A loop phenylalanine stands out at this otherwise largely polar site on the target, an alginate lyase 2 domain-containing protein from leotiomyceta. The binder is a 71-residue minibinder. All structures here are modeled, so read every effect on binding as a prediction rather than a measurement.

Target sequence: MHIVAQLQLLATIGLATALNPNCAPGGNIDLSKFTLQLPSGSAGHPDQISSAQLKGCNGYQGQYFSTDKTDGSVVFKVPTFGTCVTTPNSKHCRSELRESSPSSWSPNSATNRLFGDLKVVKASSSSICVGQIHIDESVSVKPVAELYYHADGSLTFGVEQTRSGGNQKVFNVGKVTPGARFTYEIRYEKNVLSVSLNGKAATTYSTFQLNAPPSYFKAGNYDQGSDATEVHFYGVTITH

Starting binder: QYRFPDDDAMLTPEQQVVAFEEFLEFLKAEAANGVSAEELGKILQDYAKYLKEVQGMDLATLIALYAKKQQ

A model of the two together, with the target as the first chain:
């Protein structure tokens, strides 16, 4: 094997070790601590994919959760709402990872972080929740906070003020070029909720009367409108 | 800005009274932070809309349940 052919092979292998377009998403992102919630299934019973089914290069993929053949990013698609399977009384469609190990954690702990590296390929006419913290359902059916991406590239952060009161305060977080790749980090540690964009300084947000509920992370595509949407993640990392 | 969901899990009347108590404490805190009476009125109107359209309850009914709990 000539030195030039070895360098070409190493360059090809080097590109593939970043993200491999020929692997299912579980070969490119560590999905061992997630389940996947899908917009498919039987009426009132959306499909869920276990961590065991997700993991590895030969793990699950399908219509709403697959690897992009060009760049190896994980593709989260949702259909128009008329096609979508949701839980009863839900008006919003999702293809979304749910942290399952741990099943929940304390916001009083020293470290609870969700990092996302993504672009939005098909934006919502409303917004897309691309990352969130949800309260453990044994305590409340409400989220803690949701990071929304808007079609104009603005990002807003909706923070529940109470465990059951039904309202968010919504904050402007920043703006990115529409369709451009960006990163976020959501933290809820030492009872402090914060978000940063693109590695910039984090902004903290009042949780008022949430009182550090047991919580977990979600990441993906949770469309707040009724149109088809598409989000590509290059990385999803949870740190505790 | 303030947001109420356009979908939600259905609350029992007892849960809705607890949620209303929490909402009233939130309004009180916003008033103490200098939120105008006009904006507080809008938040209350949006809450009443949410209560009717998502939870299927009139605000008058909820106020009556709340008042009964205070006895």

That phenylalanine is the target's F208, which meets the binder's first helix. The binder's N-terminal strand pairs with target Q168 and V170, and the acidic loop after it lies near target S90, K91 and K142. Each trial modifies the incumbent, the best design so far.

Trial 1 is Q1A+R3Y+D8E+A29G. In the binder, Q1 pairs with target V170 through its backbone, R3 hydrogen-bonds to target Y148, Q168 and Q224, D8 forms a salt bridge with target K142, and A29 rests on F208. From what the model says, the set likely diminishes binding greatly, and no reliable pose emerges. Losing arginine's long hydrogen-bond donor is a plausible cause, but no replacement is isolated.

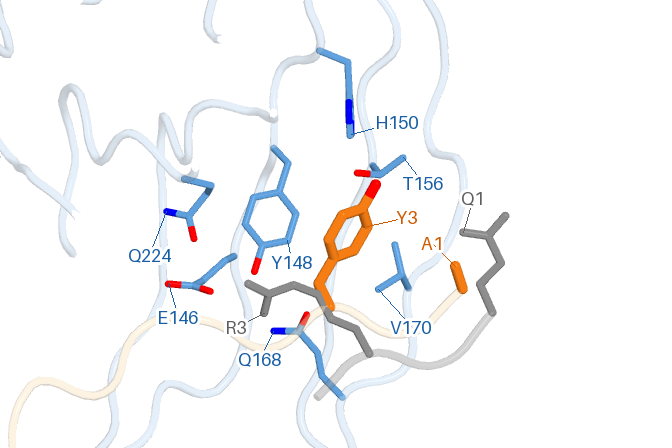
R3Y and Q1A near target Y148, Q168, V170 and Q224, with old side chains gray, new ones orange and target residues blue. Each close-up shows one of several predicted models, with close polar atoms joined by dashes; only those that persist from model to model count as bonds in the text.

Trial 2 is P5A+M10K+V54Y. Loop residues P5 and M10 only graze target G166 and N89, respectively, and V54 in helix 2 has no steady partner. In this variant, predicted recognition of the target is far better, and it becomes the incumbent. A5 now touches target P143, K10 lies against N89, and Y54 leans on target K91 while its backbone hydrogen-bonds to N89. Bringing helix 2 onto this target loop may help, as may freeing the backbone from proline, though the credit is shared.

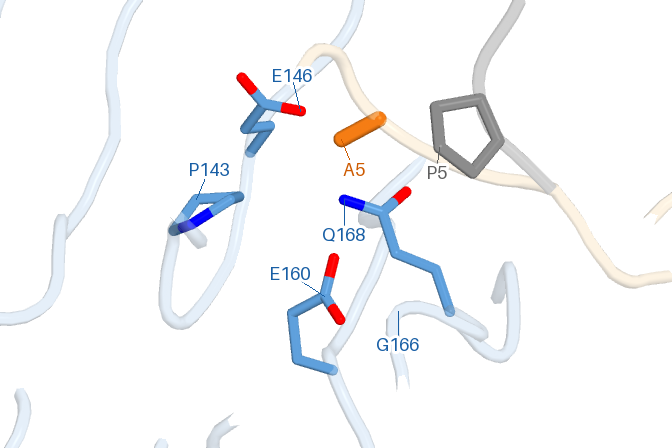
P5A with target P143, E146, E160, G166 and Q168.

Trial 3 is Y2D+A29V+E53R. The binder's Y2 lies against target N167 and K169, A29 sits on F208, and E53 in helix 2 brushes target K91. For this variant, predicted binding deteriorates sharply, leaving no dependable pose. Aspartate gives up the ring's broad surface, valine may crowd F208, and arginine could repel K91; any of these might be responsible.

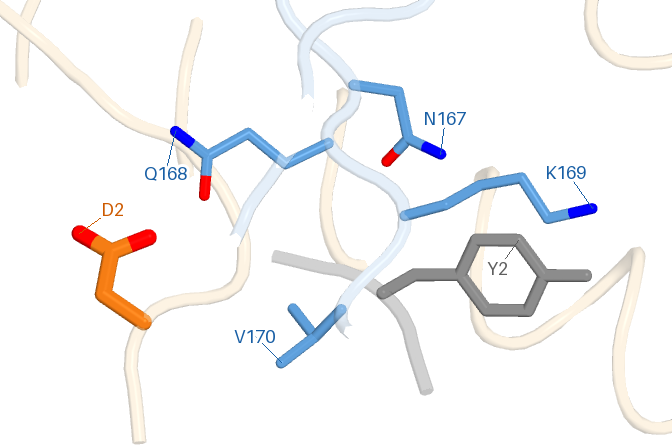
Y2D, with the variant overlaid on the earlier pose, beside target N167, Q168, K169 and V170.

Trial 4 is L11I, at a binder loop residue that touches target V141. The model says L11I strengthens the interface, so it is carried forward. I11 touches the same valine. Its branching closer to the backbone may fit that nonpolar spot better, but the contacts show no difference to explain the gain.

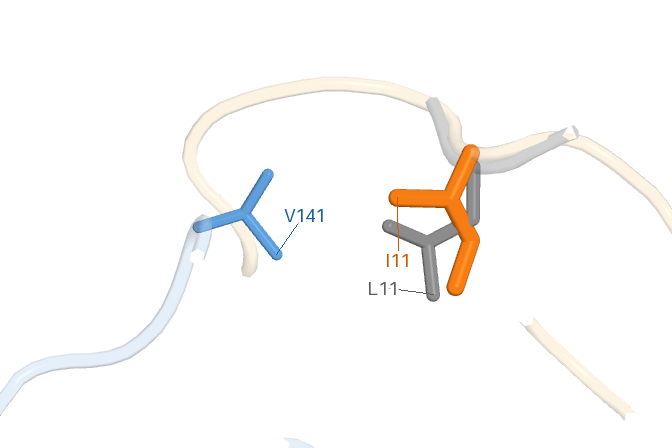
L11I beside target V141.

Trial 5 is Q1M+F23N+G56D+T61D. The binder's Q1 meets target V170 through its backbone, and F23 in helix 1 lies on target N167. Neither G56 in a loop nor T61 in helix 3 has steady target contact. The sequence containing these replacements is predicted to bind more tightly and takes over as incumbent. M1 keeps the strand pairing and adds nonpolar contact with V170, while N23 hydrogen-bonds to the backbone of target G165, a natural partner for an amide. The aspartates still have no steady partners, so M1 and N23 are the likelier contributors.

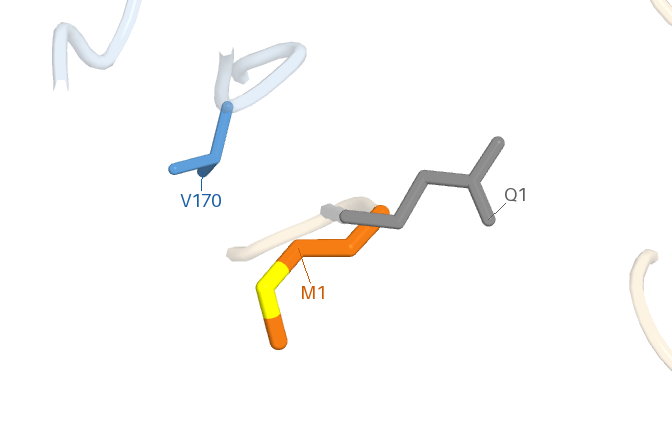
Q1M beside target V170.

Trial 6 is M1N+F26H+L27M+Y50A. Binder M1 covers target V170, and F26 in helix 1 nestles among target Q161, N167, K169 and F208. L27 skims N167, and Y50 in helix 2 hydrogen-bonds to target K142. After these replacements, the binder is expected to hold on far more loosely than the incumbent does, and the model cannot place it with confidence. Making two nonpolar contact residues polar while removing Y50's hydroxyl probably costs too much.

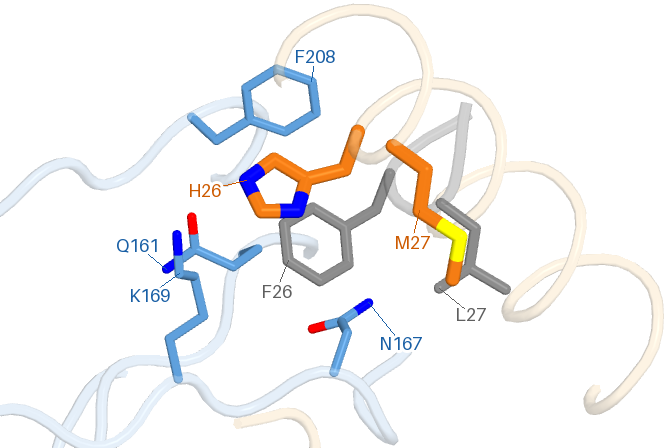
F26H and L27M with target Q161, N167, K169 and F208.

Trial 7 is F26Y alone, adding a hydroxyl to the ring held among target Q161, N167, K169 and F208. From what the model says, it likely diminishes binding a great deal. Y26 keeps the other neighbors but loses K169, and binder M1 loses both its pairing and its side-chain contact with target V170. I infer that the pocket has little room for the hydroxyl, and that accommodating it disturbs the nearby strand.

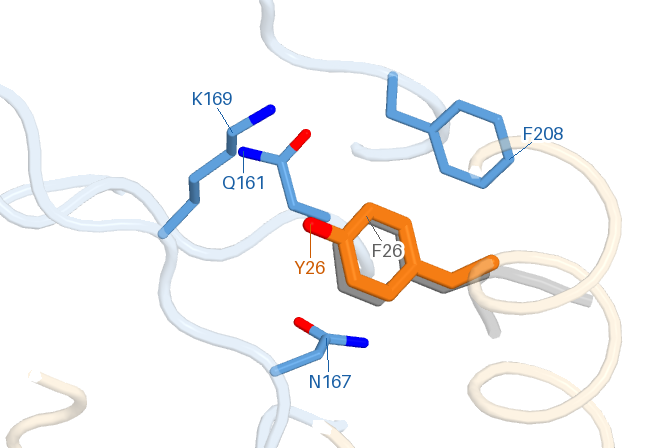
F26Y among target Q161, N167, K169 and F208.

Trial 8 is A5S+D6E+A19M+L27Q. Binder A5 lightly touches target E146, Y148, G166 and Q168. D6 hydrogen-bonds to target S90, Y222 and the K91 backbone, and lies against H92. In helix 1, A19 rests on target S164 and L27 skims N167. In this variant, modeled recognition is much poorer. Yet S5 gains hydrogen bonds to target K142 and E160, E6 adds one to H92, and M19 still meets S164, although Q27 loses contact. Meanwhile binder D7 and D8 lose backbone hydrogen bonds to target N89, S90 and T87. The new bonds may come at the price of a displaced loop.

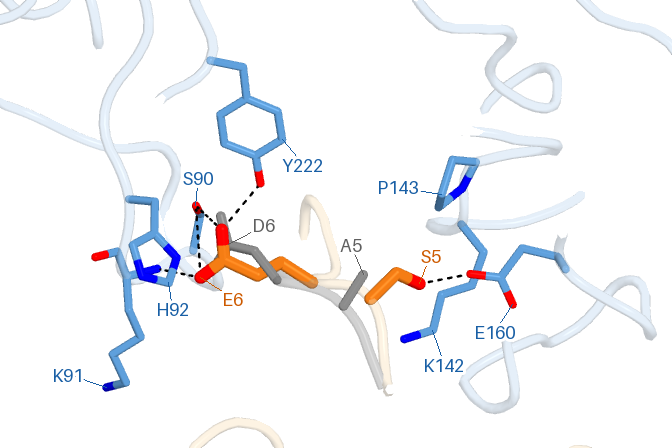
D6E and A5S with target S90, K91, H92, K142, P143, E160 and Y222.

Trial 9 is R3Q+F4L+D8L+A9V. Binder R3 hydrogen-bonds to target Y148 and pairs with Q168, and F4 covers target G166 and N167. D8 now has a salt bridge to target R94, while A9 touches target V141 and bonds to N89 through its backbone. For this variant, computed binding deteriorates severely, with no credible pose. Removing two charges and a flat ring probably strips too much from the strand and loop, though the effects cannot be separated.

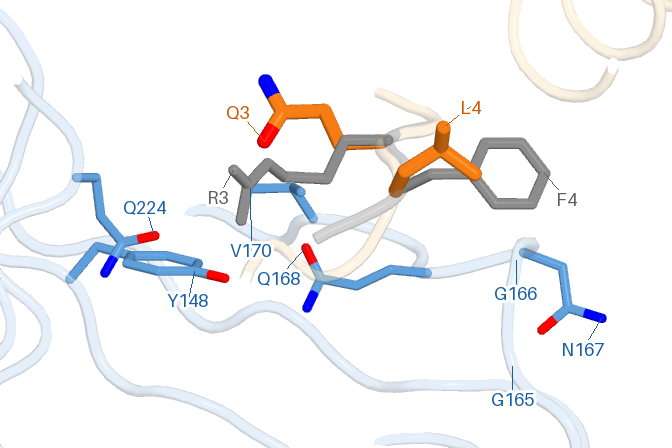
R3Q and F4L with target Y148, G165, G166, N167, Q168, V170 and Q224.

Trial 10 is A5N+N23F+I43L. Binder A5 makes only light contacts, N23 bonds to the target's G165 backbone, and I43 in helix 2 grazes target N167. The model says this combination weakens the interface. N5 gains hydrogen bonds to target E160 and Q168, and L43 still grazes N167. However, F23 cannot make the G165 bond, and binder D6 lets go of target S90 and the K91 backbone. Those losses may outweigh the gains.

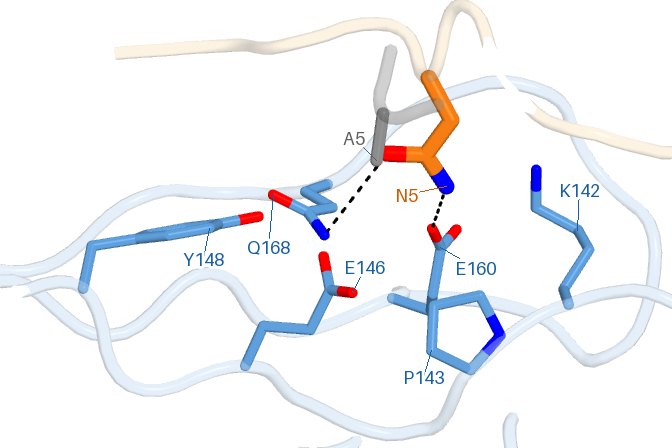
A5N with target K142, P143, E146, Y148, E160 and Q168.

Trial 11 is F4K+D7S+F26R. Binder F4 covers target G166 and N167, D7 forms a salt bridge with target K142 and backbone bonds with N89 and S90, and F26 fills the pocket beside F208. The sequence containing these replacements is predicted to bind far more loosely, and its placement is uncertain. Trading rings for cations and removing an acid probably suits this lysine-bearing surface poorly.

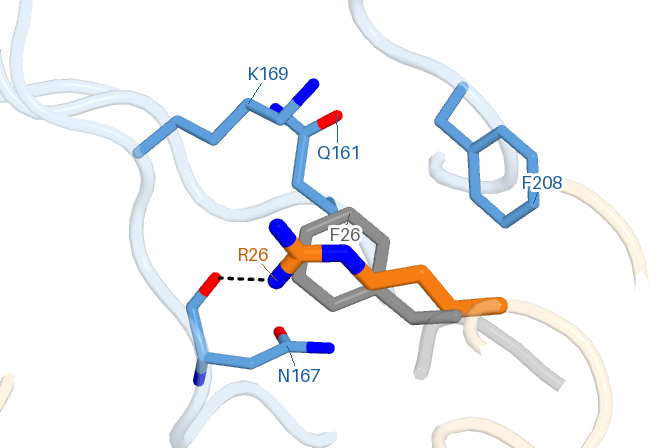
F26R with target Q161, N167, K169 and F208.

Trial 12 is Y54L, where the helix 2 tyrosine leans on target K91 and its backbone bonds to N89. After Y54L, the binder is expected to hold on more loosely than the incumbent does. L54 preserves both contacts, but binder D6 trades target Y222 for hydrogen bonds to H92, and D7 loses its bond to N89. The broader ring may be better at keeping the two chains' loops aligned.

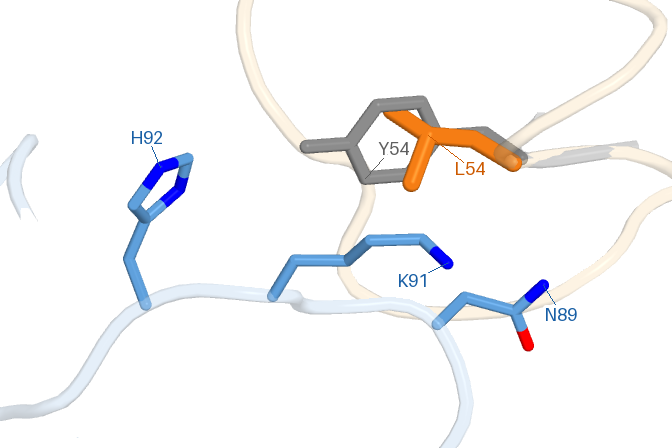
Y54L beside target N89, K91 and H92.

Trial 13 is A19G+F26L+E53Y. Binder A19 rests on target S164, F26 occupies its pocket, and E53 brushes target K91. From what the model says, this set likely diminishes binding substantially. Y53 makes fuller contact with K91, but G19 scarcely reaches S164, and L26 loses target K169, just as Y26 does. Leucine may underfill the pocket, and glycine may loosen the helix.

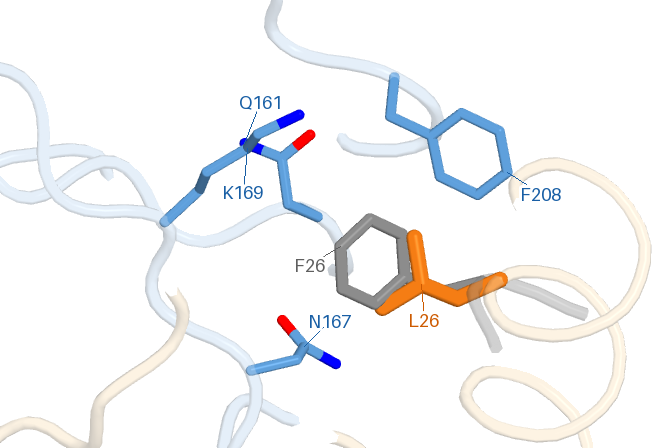
F26L among target Q161, N167, K169 and F208.

Trial 14 is M1R, at the strand residue that both pairs with and covers target V170. In the M1R variant, predicted recognition is far poorer. The backbone pairing survives, but the side-chain contact goes. Farther along, binder D7 loses its bond to target N89, and D8 comes close to the like-charged target E137. The earlier glutamine also lacks that V170 side-chain contact, so the added charge or the loop shift may contribute to so large a drop.

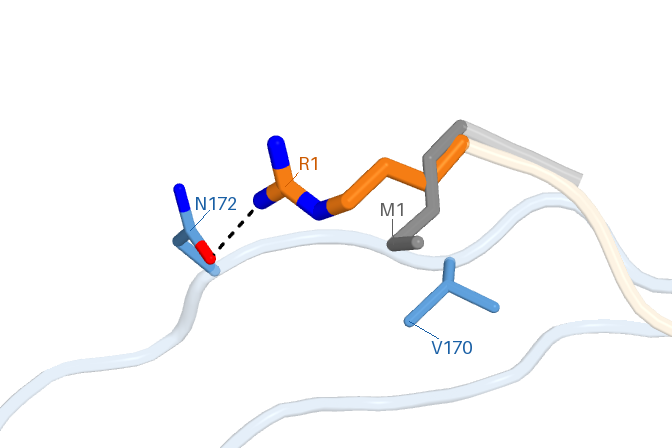
M1R near target V170 and N172.

Trial 15 is V18I+E22Q+E30M+Y54G. In helix 1, V18 grazes target S164, E22 hydrogen-bonds to target T162, S164 and the G165 backbone, and E30 forms a salt bridge with target K169. Y54 leans on target K91. For this variant, modeled binding deteriorates drastically, and no convincing pose remains. Glutamine is a weaker acceptor than glutamate, methionine cannot form the salt bridge, and glycine leaves K91 uncovered, so several causes are possible.

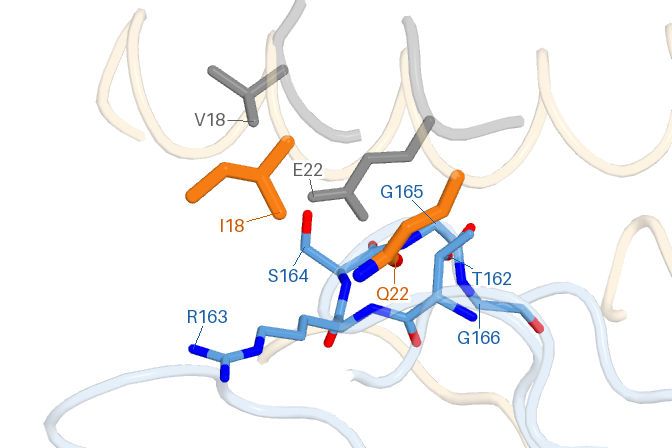
E22Q and V18I, with the variant overlaid on the earlier pose, beside target T162, R163, S164, G165 and G166.

Trial 16 is D8K, at the binder loop aspartate that pairs with target R94 and bonds to T87 through its backbone. The model says D8K greatly weakens the interface. K8 instead makes a backbone bond with target N89, binder D7 takes over the R94 salt bridge, and D6 loses its hold on target S90 and K91. The charge reversal apparently forces the loop into a less favorable arrangement.

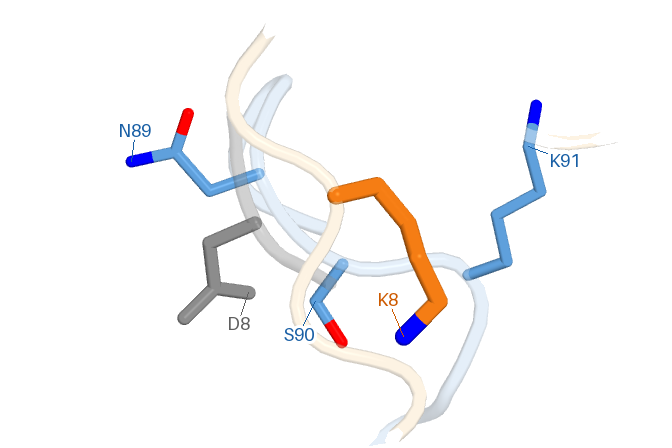
D8K, with the old binder overlaid on the new pose, beside target N89, S90 and K91.

Trial 17 is A19F, where helix 1 presents a methyl group to target S164. The sequence containing A19F is predicted to bind much more loosely, with no trustworthy pose. The helix probably sits too close to the target here to admit a ring.

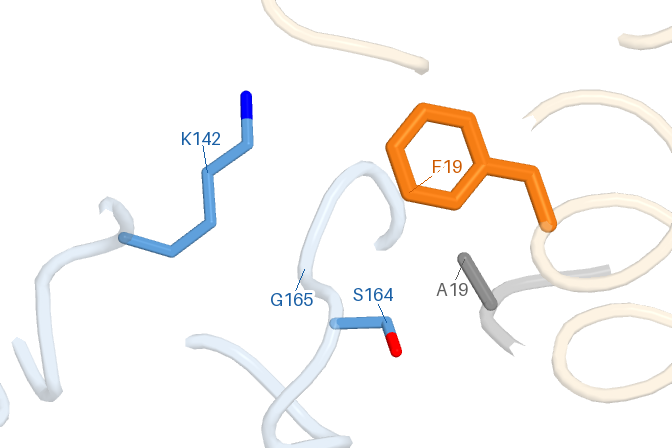
A19F near target K142, S164 and G165.

The best design overall comes from trial 5 and carries Q1M+P5A+M10K+L11I+F23N+V54Y+G56D+T61D. Its interface is modeled with confidence, and it is predicted to bind far better than the starting binder.

Final binder: MYRFADDDAKITPEQQVVAFEENLEFLKAEAANGVSAEELGKILQDYAKYLKEYQDMDLADLIALYAKKQQ

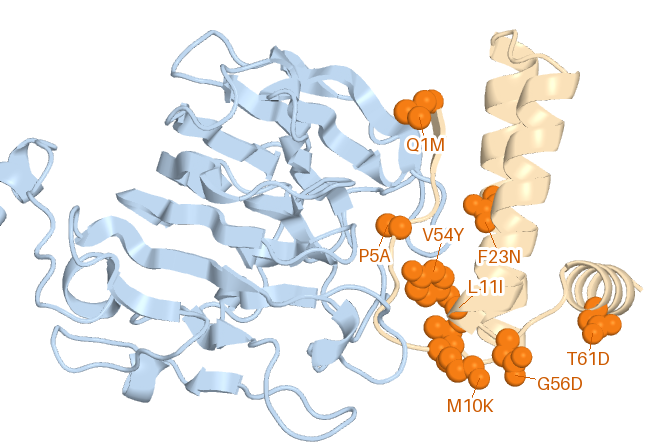
The whole final complex, with the target pale blue, the binder pale orange and side chains that differ from the start as orange spheres.

For this target, the predictions favor a binder strand paired with target Q168 and V170, with methionine rather than arginine at position 1. In the loop, they favor an acid at 8 facing target R94 and isoleucine over leucine at 11 against target V141. In the helices, they favor a small side chain at 19, probably alanine, phenylalanine at 26 beside target F208, and tyrosine over leucine at 54 against target K91.

Other preferences rest on contacts and grouped replacements, so they are less certain. These are rings at binder positions 2 and 4, arginine at 3 for target Y148, aspartates at 6 and 7 for target S90, Y222 and K142, glutamate at 22 and asparagine at 23 for the target's T162–G165 loop, and glutamate at 30 for target K169.

The predictions argue against bulk at 19, a hydroxyl on the ring at 26, and positive charge at 1 or 8. They also suggest caution with new hydrogen bonds that come at the expense of the acidic loop's fit against the target's T87–H92 stretch.